The target is the proteasome lid subunit RPN8/RPN11 from Actinomadura, or possibly one domain of it.

Target sequence: MLTIERAIVDKIIAHARADHPDEACGIVAGPEGSDRPARFIPMTNAERSPTYHSFDNDEWFRVANEMFDNDEEMIVHYHSHTSTEAYPSRTDLDYLRSSLADPRVHRVIVSTQAPDEVEFRSYLLVDGEPVEEEVQIVESYG

Starting binder sequence: RRIRSFLYFAMASRNDPGFREAMAELIEEVDDLSDEELRERYRAIVEEFEDPEDARQSLELFDRYQNR

In silico complex, binder last:
């Protein structure tokens, strides 16, 4: 189950809408070992991307240093789909199955294909396969 | 475990199949390598797949995560 503050969900959706029809991506950092998404970090994606897990290198170095300084780790990775549902594409599946994906990271996919009904779904790797998990949106982490 | 999370994050930063394959092999072995062996393996990967300035920054960042 992904437990996440509404304010962060709203920021992820806003980024996906703002970048539509281009795909958006980024991460949500949180305290190391916490499983608690706390700090929204939108990232620049590679513009030709149905397959991007590429960040701009200077941006990646800055974010990784900030996370180190703050004792943070990546809790959520997100990206958007602009013309398909919030389900892993073939390319997403190839990445997730490659043992390259961290099984502790929540994989959020947002779909902006239906502008009035933005889908927000989350996946974890279970035995090398992406499995949709329940999303619990909270107003604060009590 | 911190260095393992860093390696996953570093691997996610690039859409290069060769880089990702090399990183995956390293991650599978991470618990079996000494700190020095791990660093040398990571250095060889970043020097192969990144320009020299980026490789230097990657290794500096790795050293921060490994030595904490």
């Amino acid at each position: 189950m992904l437990t996440i503050e509404r304010a962060i969900v709203d920021k992820i959706i806003a980024h996906a809408r703002a970048d539509h029809p281009d795909e958006a991506c980024g991460i949500v950092a949180g305290p190391e070992g916490s499983d608690r998404p706390a700090r929204f970090i939108p990232m620049t994606n590679a513009e030709r991307s149905p397959t991007y897990h590429s960040f701009d290198n200077d941006e990646w170095f800055r974010v990784a240093n900030e996370m180190f300084d703050n004792d943070e780790e990546m809790i959520v990775h997100y990206h958007s789909h602009t013309s398909t549902e919030a389900y892993p594409s073939r390319t997403d599946l190839d990445y997730l199955r490659s043992s390259l994906a961290d099984p502790r990271v929540h994989r959020v996919i947002v779909s902006t294909q239906a502008p009035d009904e933005v889908e927000f779904r989350s996946y974890l790797l279970v035995d090398g396969e992406p499995v949709e998990e329940e999303v619990q949106i909270v107003e604060s982490y009590g | 475990r911190r260095i393992r999370s860093f390696l996953y994050f570093a691997m996610a930063s690039r859409n290069d199949p060769g880089f990702r394959e090399a990183m995956a092999e390293l991650i599978e072995e991470v618990d079996d390598l000494s700190d020095e062996e791990l660093r040398e393996r990571y250095r060889a990967i970043v020097e192969e797949f990144e320009d020299p300035e980026d490789a230097r920054q990657s290794l500096e960042l790795f050293d921060r995560y490994q030595n904490r």

Every structure and outcome here is a computational prediction, and none comes from an experiment.

The first design makes the binder replacements A12D and S13A, and it is a far better predicted binder. In helix 1, A12 only grazed the target, whereas D12 lies against target M74 and H77, hydrogen-bonds to Y95 and forms a salt bridge with R107. A13 keeps the backbone hydrogen bond to target F55 and adds packing there. Pairing a carboxylate with an arginine plausibly drives the gain, though the two changes are not separated. This becomes the parent sequence.

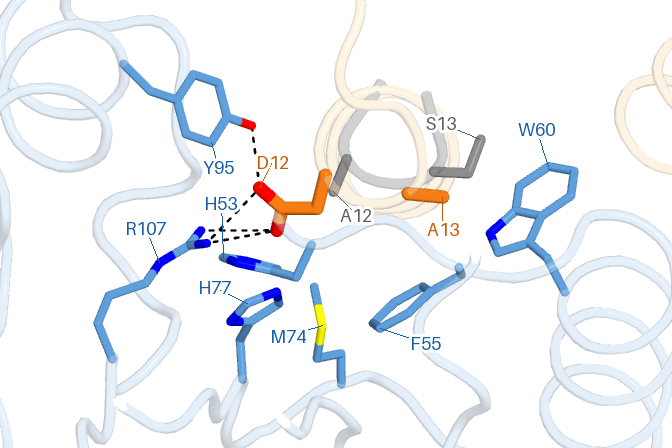
A12D and S13A with target F55, M74, H77, Y95 and R107, showing old side chains in gray, new ones in orange and target residues in blue. Each close-up shows one of several predicted models, with close polar atoms joined by dashes; the text follows the consensus of the predictions, so the two can differ.

With A24W, Q57Y and R64F, the next design ranks far worse. It has no reliable placement on the target, so its new contacts are unknown. The parent's R64 hydrogen-bonds to target N65 and pairs with D69, neither of which a phenylalanine side chain can do, but any of the three aromatics could be responsible.

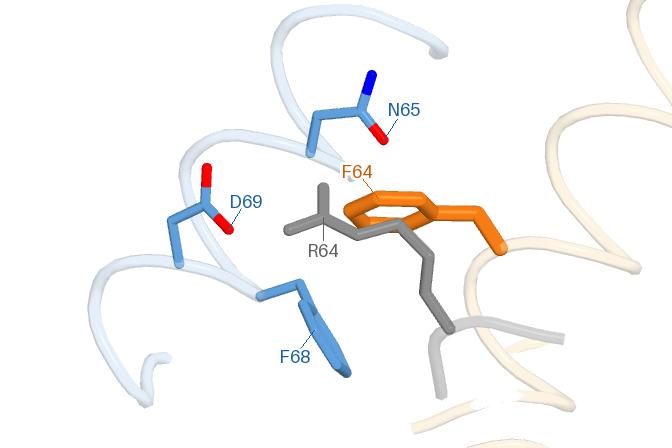
R64F with target N65, F68 and D69.

N15A, E28Q and L61V together send computed binding up. Binder Q28 reaches target L100, where the glutamate had no steady contact, and A15 stays at the margin. In helix 4, V61 keeps only target N65 of the leucine's partners, giving up W60, F61 and A64. New hydrogen bonds elsewhere, including binder S5 to target E73, suggest a small repositioning. All three replacements enter the parent sequence.

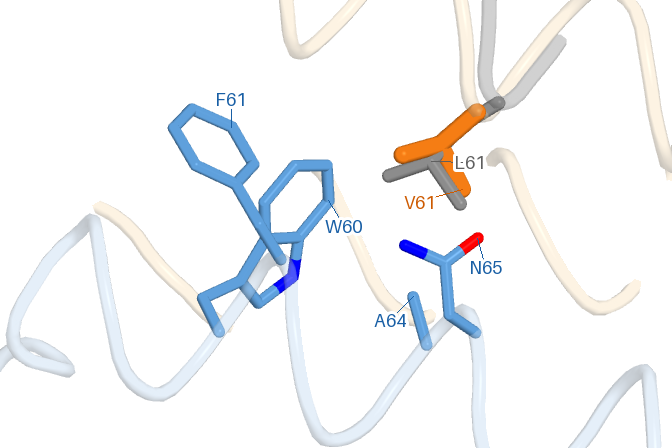
L61V with target W60, F61, A64 and N65.

For A10G, R14Q and A15G, the predicted effect is negative. Binder G10 lacks the methyl group that rested on target W60, and Q14 loses the arginine's hydrogen bond to target N57. Binder D12 also loses some packing. Two glycines may loosen helix 1 and the loop after it. The parent stays.

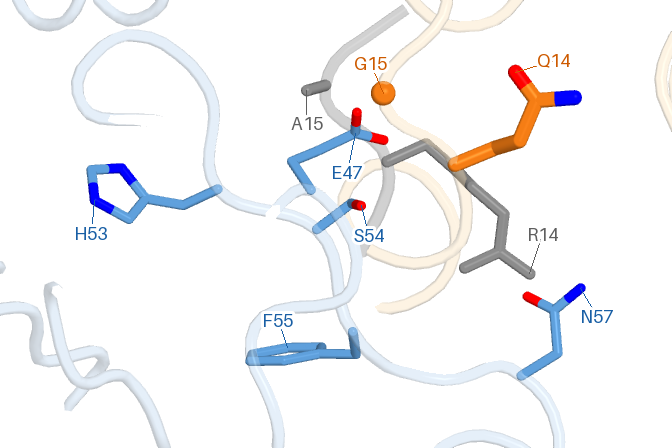
A15G and R14Q with target E47, S54 and N57.

The design carrying Y8K, D12L and A13S ranks worse. Binder K8 forms salt bridges with target E73 and D102, but leaves the tyrosine's packing on A101 and approaches positively charged R104. L12 still packs on target M74 and H77 and takes over from residue 13 the backbone bond to F55, yet it cannot bond to Y95 or R107 as aspartate does. Filling that site is probably not enough, and the parent is kept.

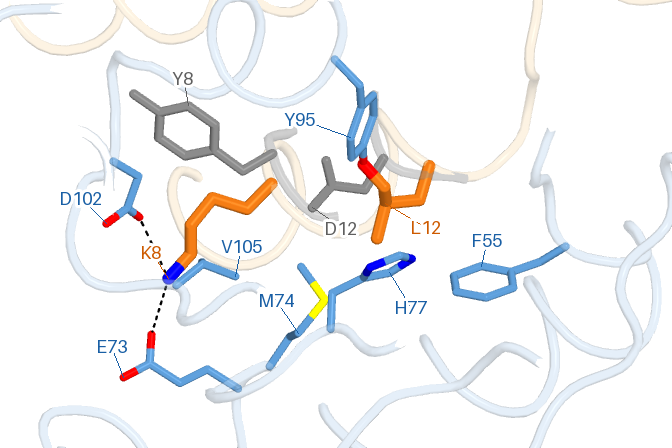
D12L and Y8K with target F55, E73, M74, H77, Y95 and D102.

Combining R2A, R14A and A15S leaves computed binding about level. Binder R2 had salt bridges to target E32 and D71 and hydrogen bonds to the backbone of M67 and F68, and alanine loses them all. A14 drops the bond to target N57, while S15 gains one to E47. The arginines may contribute little, as is common for exposed charges. Nothing is carried forward.

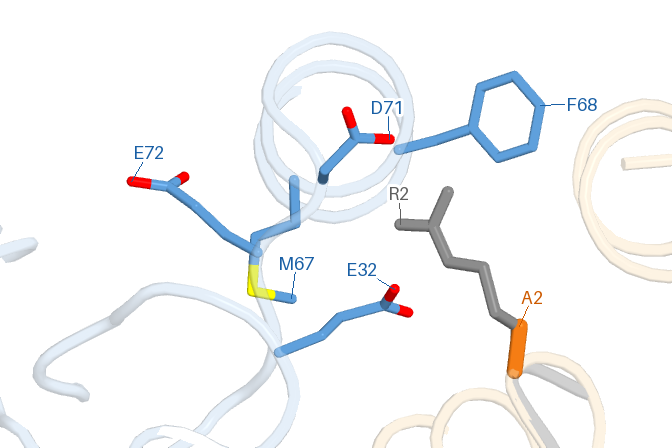
R2A with target E32, M67, F68 and D71.

Y8L, F9Y and S58F give a poorer predicted binder. The parent's F9 sits in a hydrophobic pocket of target I27, F55, W60, V63, A64, M67 and M74. Y9 hydrogen-bonds to the target M74 backbone but leaves I27, F55, V63 and A64, as if its hydroxyl kept the ring from seating. Binder L8 loses target A101, and F58 adds packing on N57 and W60 without rescuing the design. The parent stands.

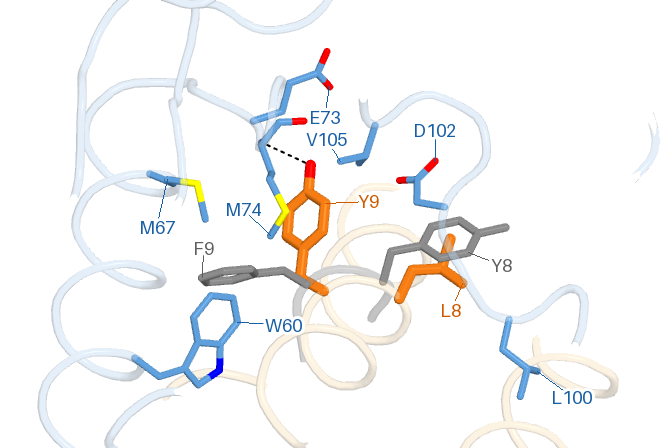
F9Y and Y8L with target W60, M67, E73, M74 and D102.

When R2H is paired with R64N, computed binding goes down sharply. Binder H2 retains only a hydrogen bond to target E32. N64 still contacts target N65 and F68 but has no charge to pair with D69. Since losing R2 was tolerated earlier, the missing salt bridge at binder position 64 is the likelier cause. Both replacements are discarded.

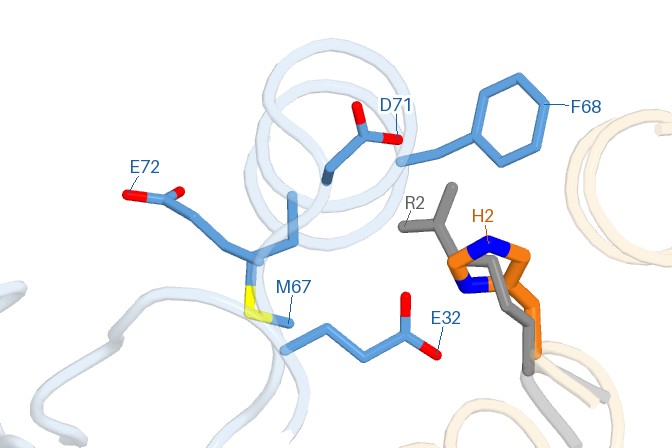
R2H with target E32, M67, F68 and D71.

Next come R14A, R20Q and Q57R, and the predicted effect is positive. Binder R57 keeps the glutamine's packing on target F61 and adds a salt bridge to D58, an acid that binder D54 no longer sits close to. Q20 rests on target Y95 as the arginine did, and A14 gives up the bond to N57. Better charge matching is a reasonable explanation, and this design is the new parent sequence.

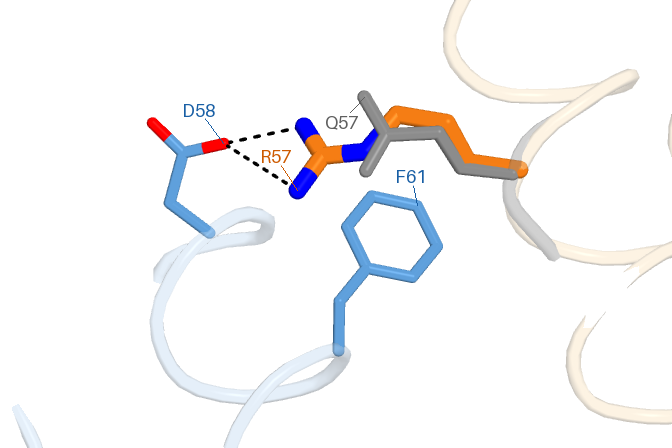
Q57R with target D58 and F61.

A design with M11I, A24G and Q66N ranks about the same. Binder I11 stays on target Y95 and trades S99 for L100, G24 loses the alanine's contact with S99, and position 66 has no steady partner in either form. This edge of the interface seems to accept modest changes. The parent is unchanged.

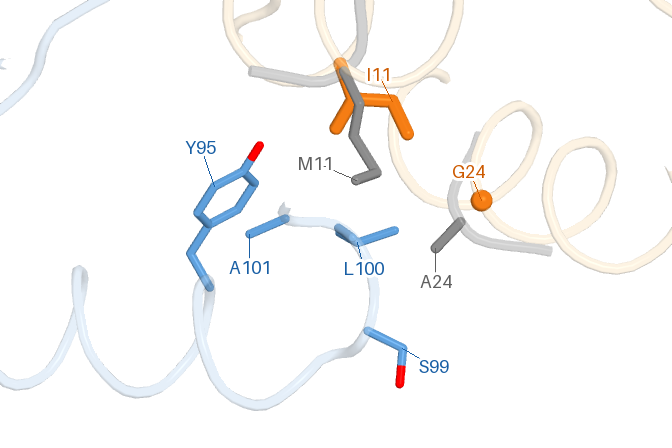
M11I and A24G with target Y95, S99 and L100.

Y8W, A14V and V61I produce a much poorer predicted binder. Binder W8 keeps target A101 and D102, adds P103 and hydrogen-bonds to the L100 backbone. I61 packs on target F61, A64 and N65, which valine now only brushes, and V14 remains peripheral. These added contacts do not explain the drop, and the design is set aside.

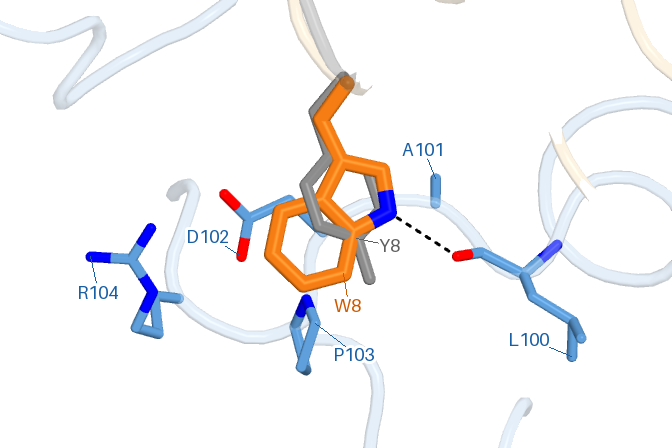
Y8W with target L100, A101, D102 and P103.

The predicted effect of R2A, M11I and A15D is roughly neutral. Binder A2 again sheds the arginine's polar network, and I11 again reaches target L100. D15 puts a negative charge near target E47, where alanine simply packed, with no evident net cost. This supports the idea that binder R2 is dispensable, though the parent is retained.

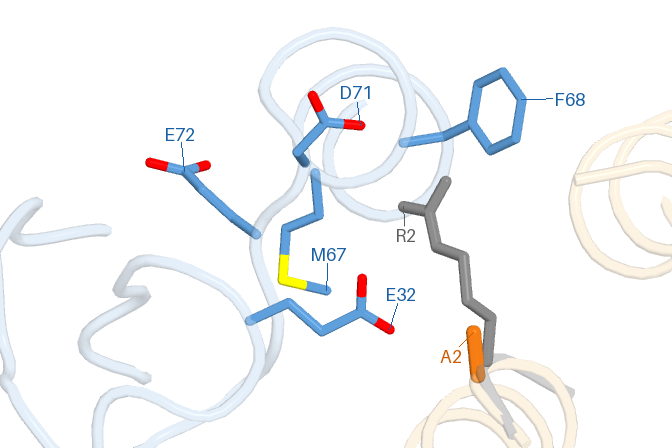
R2A with target E32, M67, F68 and D71.

With F9Y, M11K and D12S, computed binding falls steeply. Binder Y9 again leaves much of the hydrophobic pocket, and K11 moves from target Y95 to L100. S12, short and uncharged, loses the bonds to target Y95 and R107. Binder F6 and A10 also come off target W60, so disturbing positions 9 and 12 together probably unseats helix 1. The parent carries on.

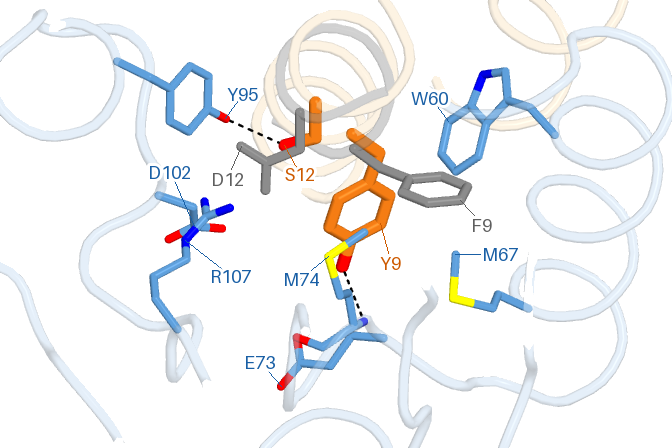
F9Y and D12S with target W60, M67, M74, Y95 and R107.

M11Y, V61Q and Y65I make a design that ranks far worse. No dependable bound arrangement emerges. In the parent, binder Y65 packs on target A64 and F68 and hydrogen-bonds to their backbone, which an isoleucine side chain cannot do. The bulkier binder Y11 or polar Q61 could also be at fault, and none is kept.

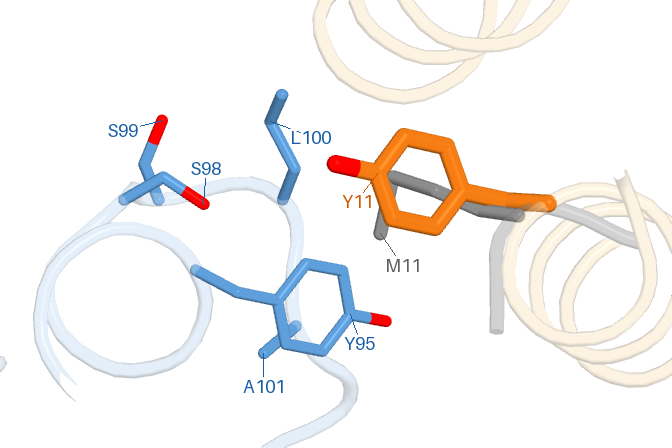
M11Y with target Y95, S99 and L100.

Introducing R1S, R2A and E50M gives a better predicted binder. Position 1 has no steady contact before or after, and A2 loses the arginine's bonds. Binder M50, unlike the glutamate, lightly touches target N57, W60 and F61, while binder F6 gains target A64 and binder S58 regains F61. Designs with R2A were level before, so R1S or E50M may matter more, perhaps by putting a nonpolar side chain near the target's aromatics. This becomes the parent sequence.

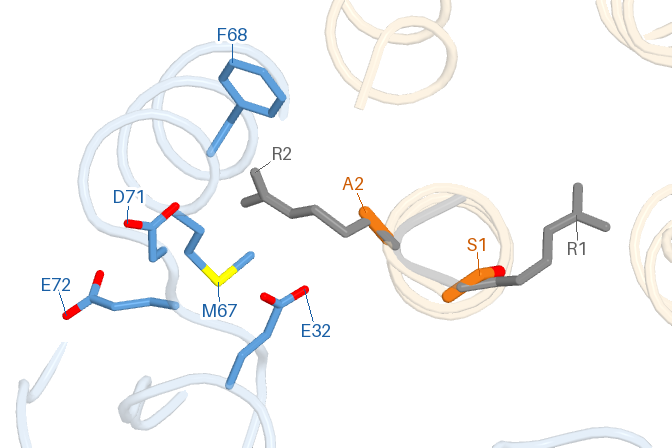
R2A and R1S with target E32, M67, F68 and D71.

After Y8F, F9L and R68Y, computed binding goes down. Binder F8 preserves the tyrosine's packing, and Y68 gains target F68 and a hydrogen bond to D71. L9, however, reaches only target A64, M67 and M74, losing I27, F55, W60 and V63. An underfilled pocket is the likeliest reading, and the parent remains.

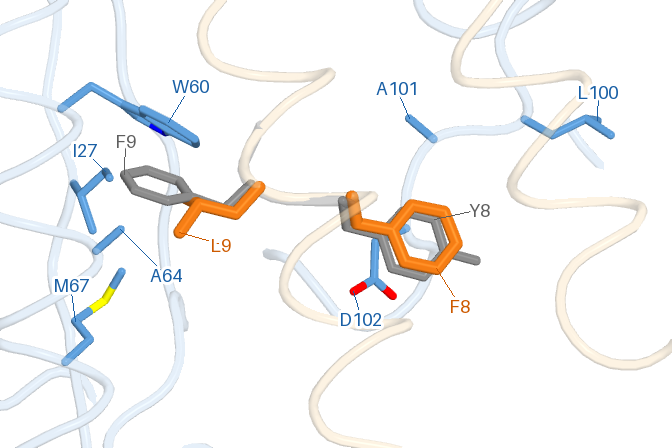
F9L and Y8F with target I27, W60, M67, A101 and D102.

The pair Y8S and D12Y has a strongly negative predicted effect. Binder S8 hydrogen-bonds to target D102 but loses A101. Y12 packs on target F55, M74 and H77, yet exchanges the R107 salt bridge for a hydrogen bond and loses the bonds to Y95. As with leucine and serine, a neutral residue appears a poor substitute for the aspartate. Neither change is adopted.

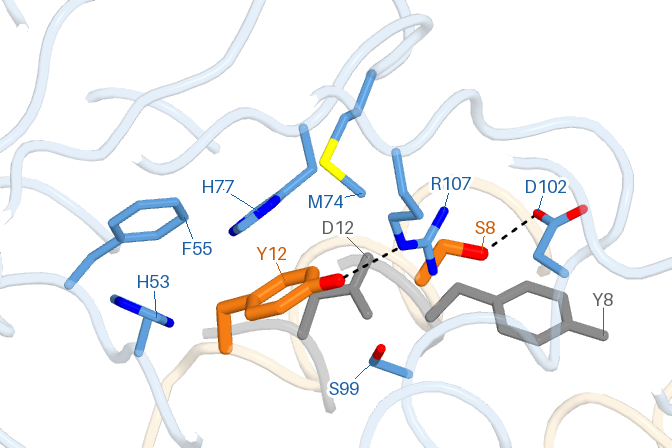
D12Y and Y8S with target F55, M74, H77, D102 and R107.

A design with S5L, E25D and R68L ranks far worse. Binder L5 lies against target E32 and E73 in place of the serine's hydrogen bonds to E73 and R104. D25 and L68 have no steady contacts, and their predecessors had little or none. A greasy side chain among charged groups is the probable cause, and the parent is kept.

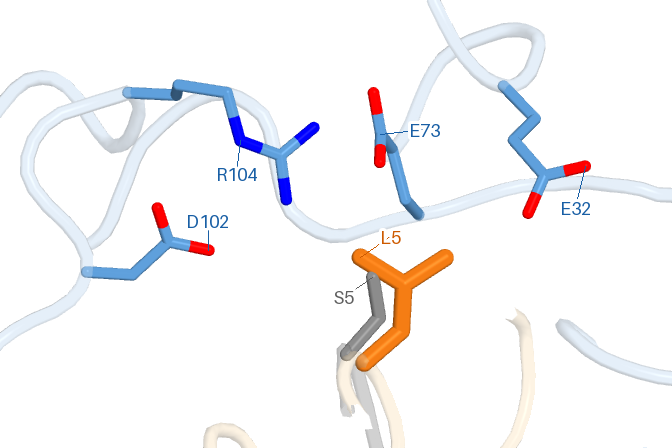
S5L with target E32, E73 and R104.

The best design, a far better predicted binder than the start with a confidently modelled interface, carries R1S, R2A, A12D, S13A, R14A, N15A, R20Q, E28Q, E50M, Q57R and L61V.

Final binder sequence: SAIRSFLYFAMDAAADPGFQEAMAELIQEVDDLSDEELRERYRAIVEEFMDPEDARRSLEVFDRYQNR

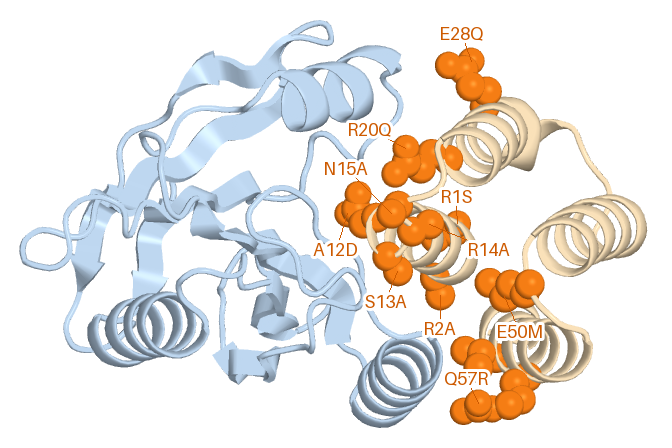
The whole final complex, with the target in pale blue, the binder in pale orange and side chains that differ from the start as orange spheres.

The predictions favor a binder anchored by helices 1 and 4, although each position's role is inferred from combined replacements. On helix 1, they favor phenylalanine at 9 for the pocket around target W60, M67 and M74, and aspartate at 12 for target Y95 and R107. Around these, they favor a small hydrogen-bonding residue at 5, tyrosine at 8 against target A101 and D102, and alanines at 10 and 13 against target W60.

On helix 4, they favor arginines at 57 and 64 facing target D58 and D69, a compact valine at 61, and tyrosine at 65 against target F68. Binder positions 2, 14 and 15 look more forgiving. The predictions argue against a hydroxyl-bearing or smaller side chain at 9, loss of charge at 12 or 64, and a hydrophobic residue at 5. They also caution against adding bulk just to make more contacts.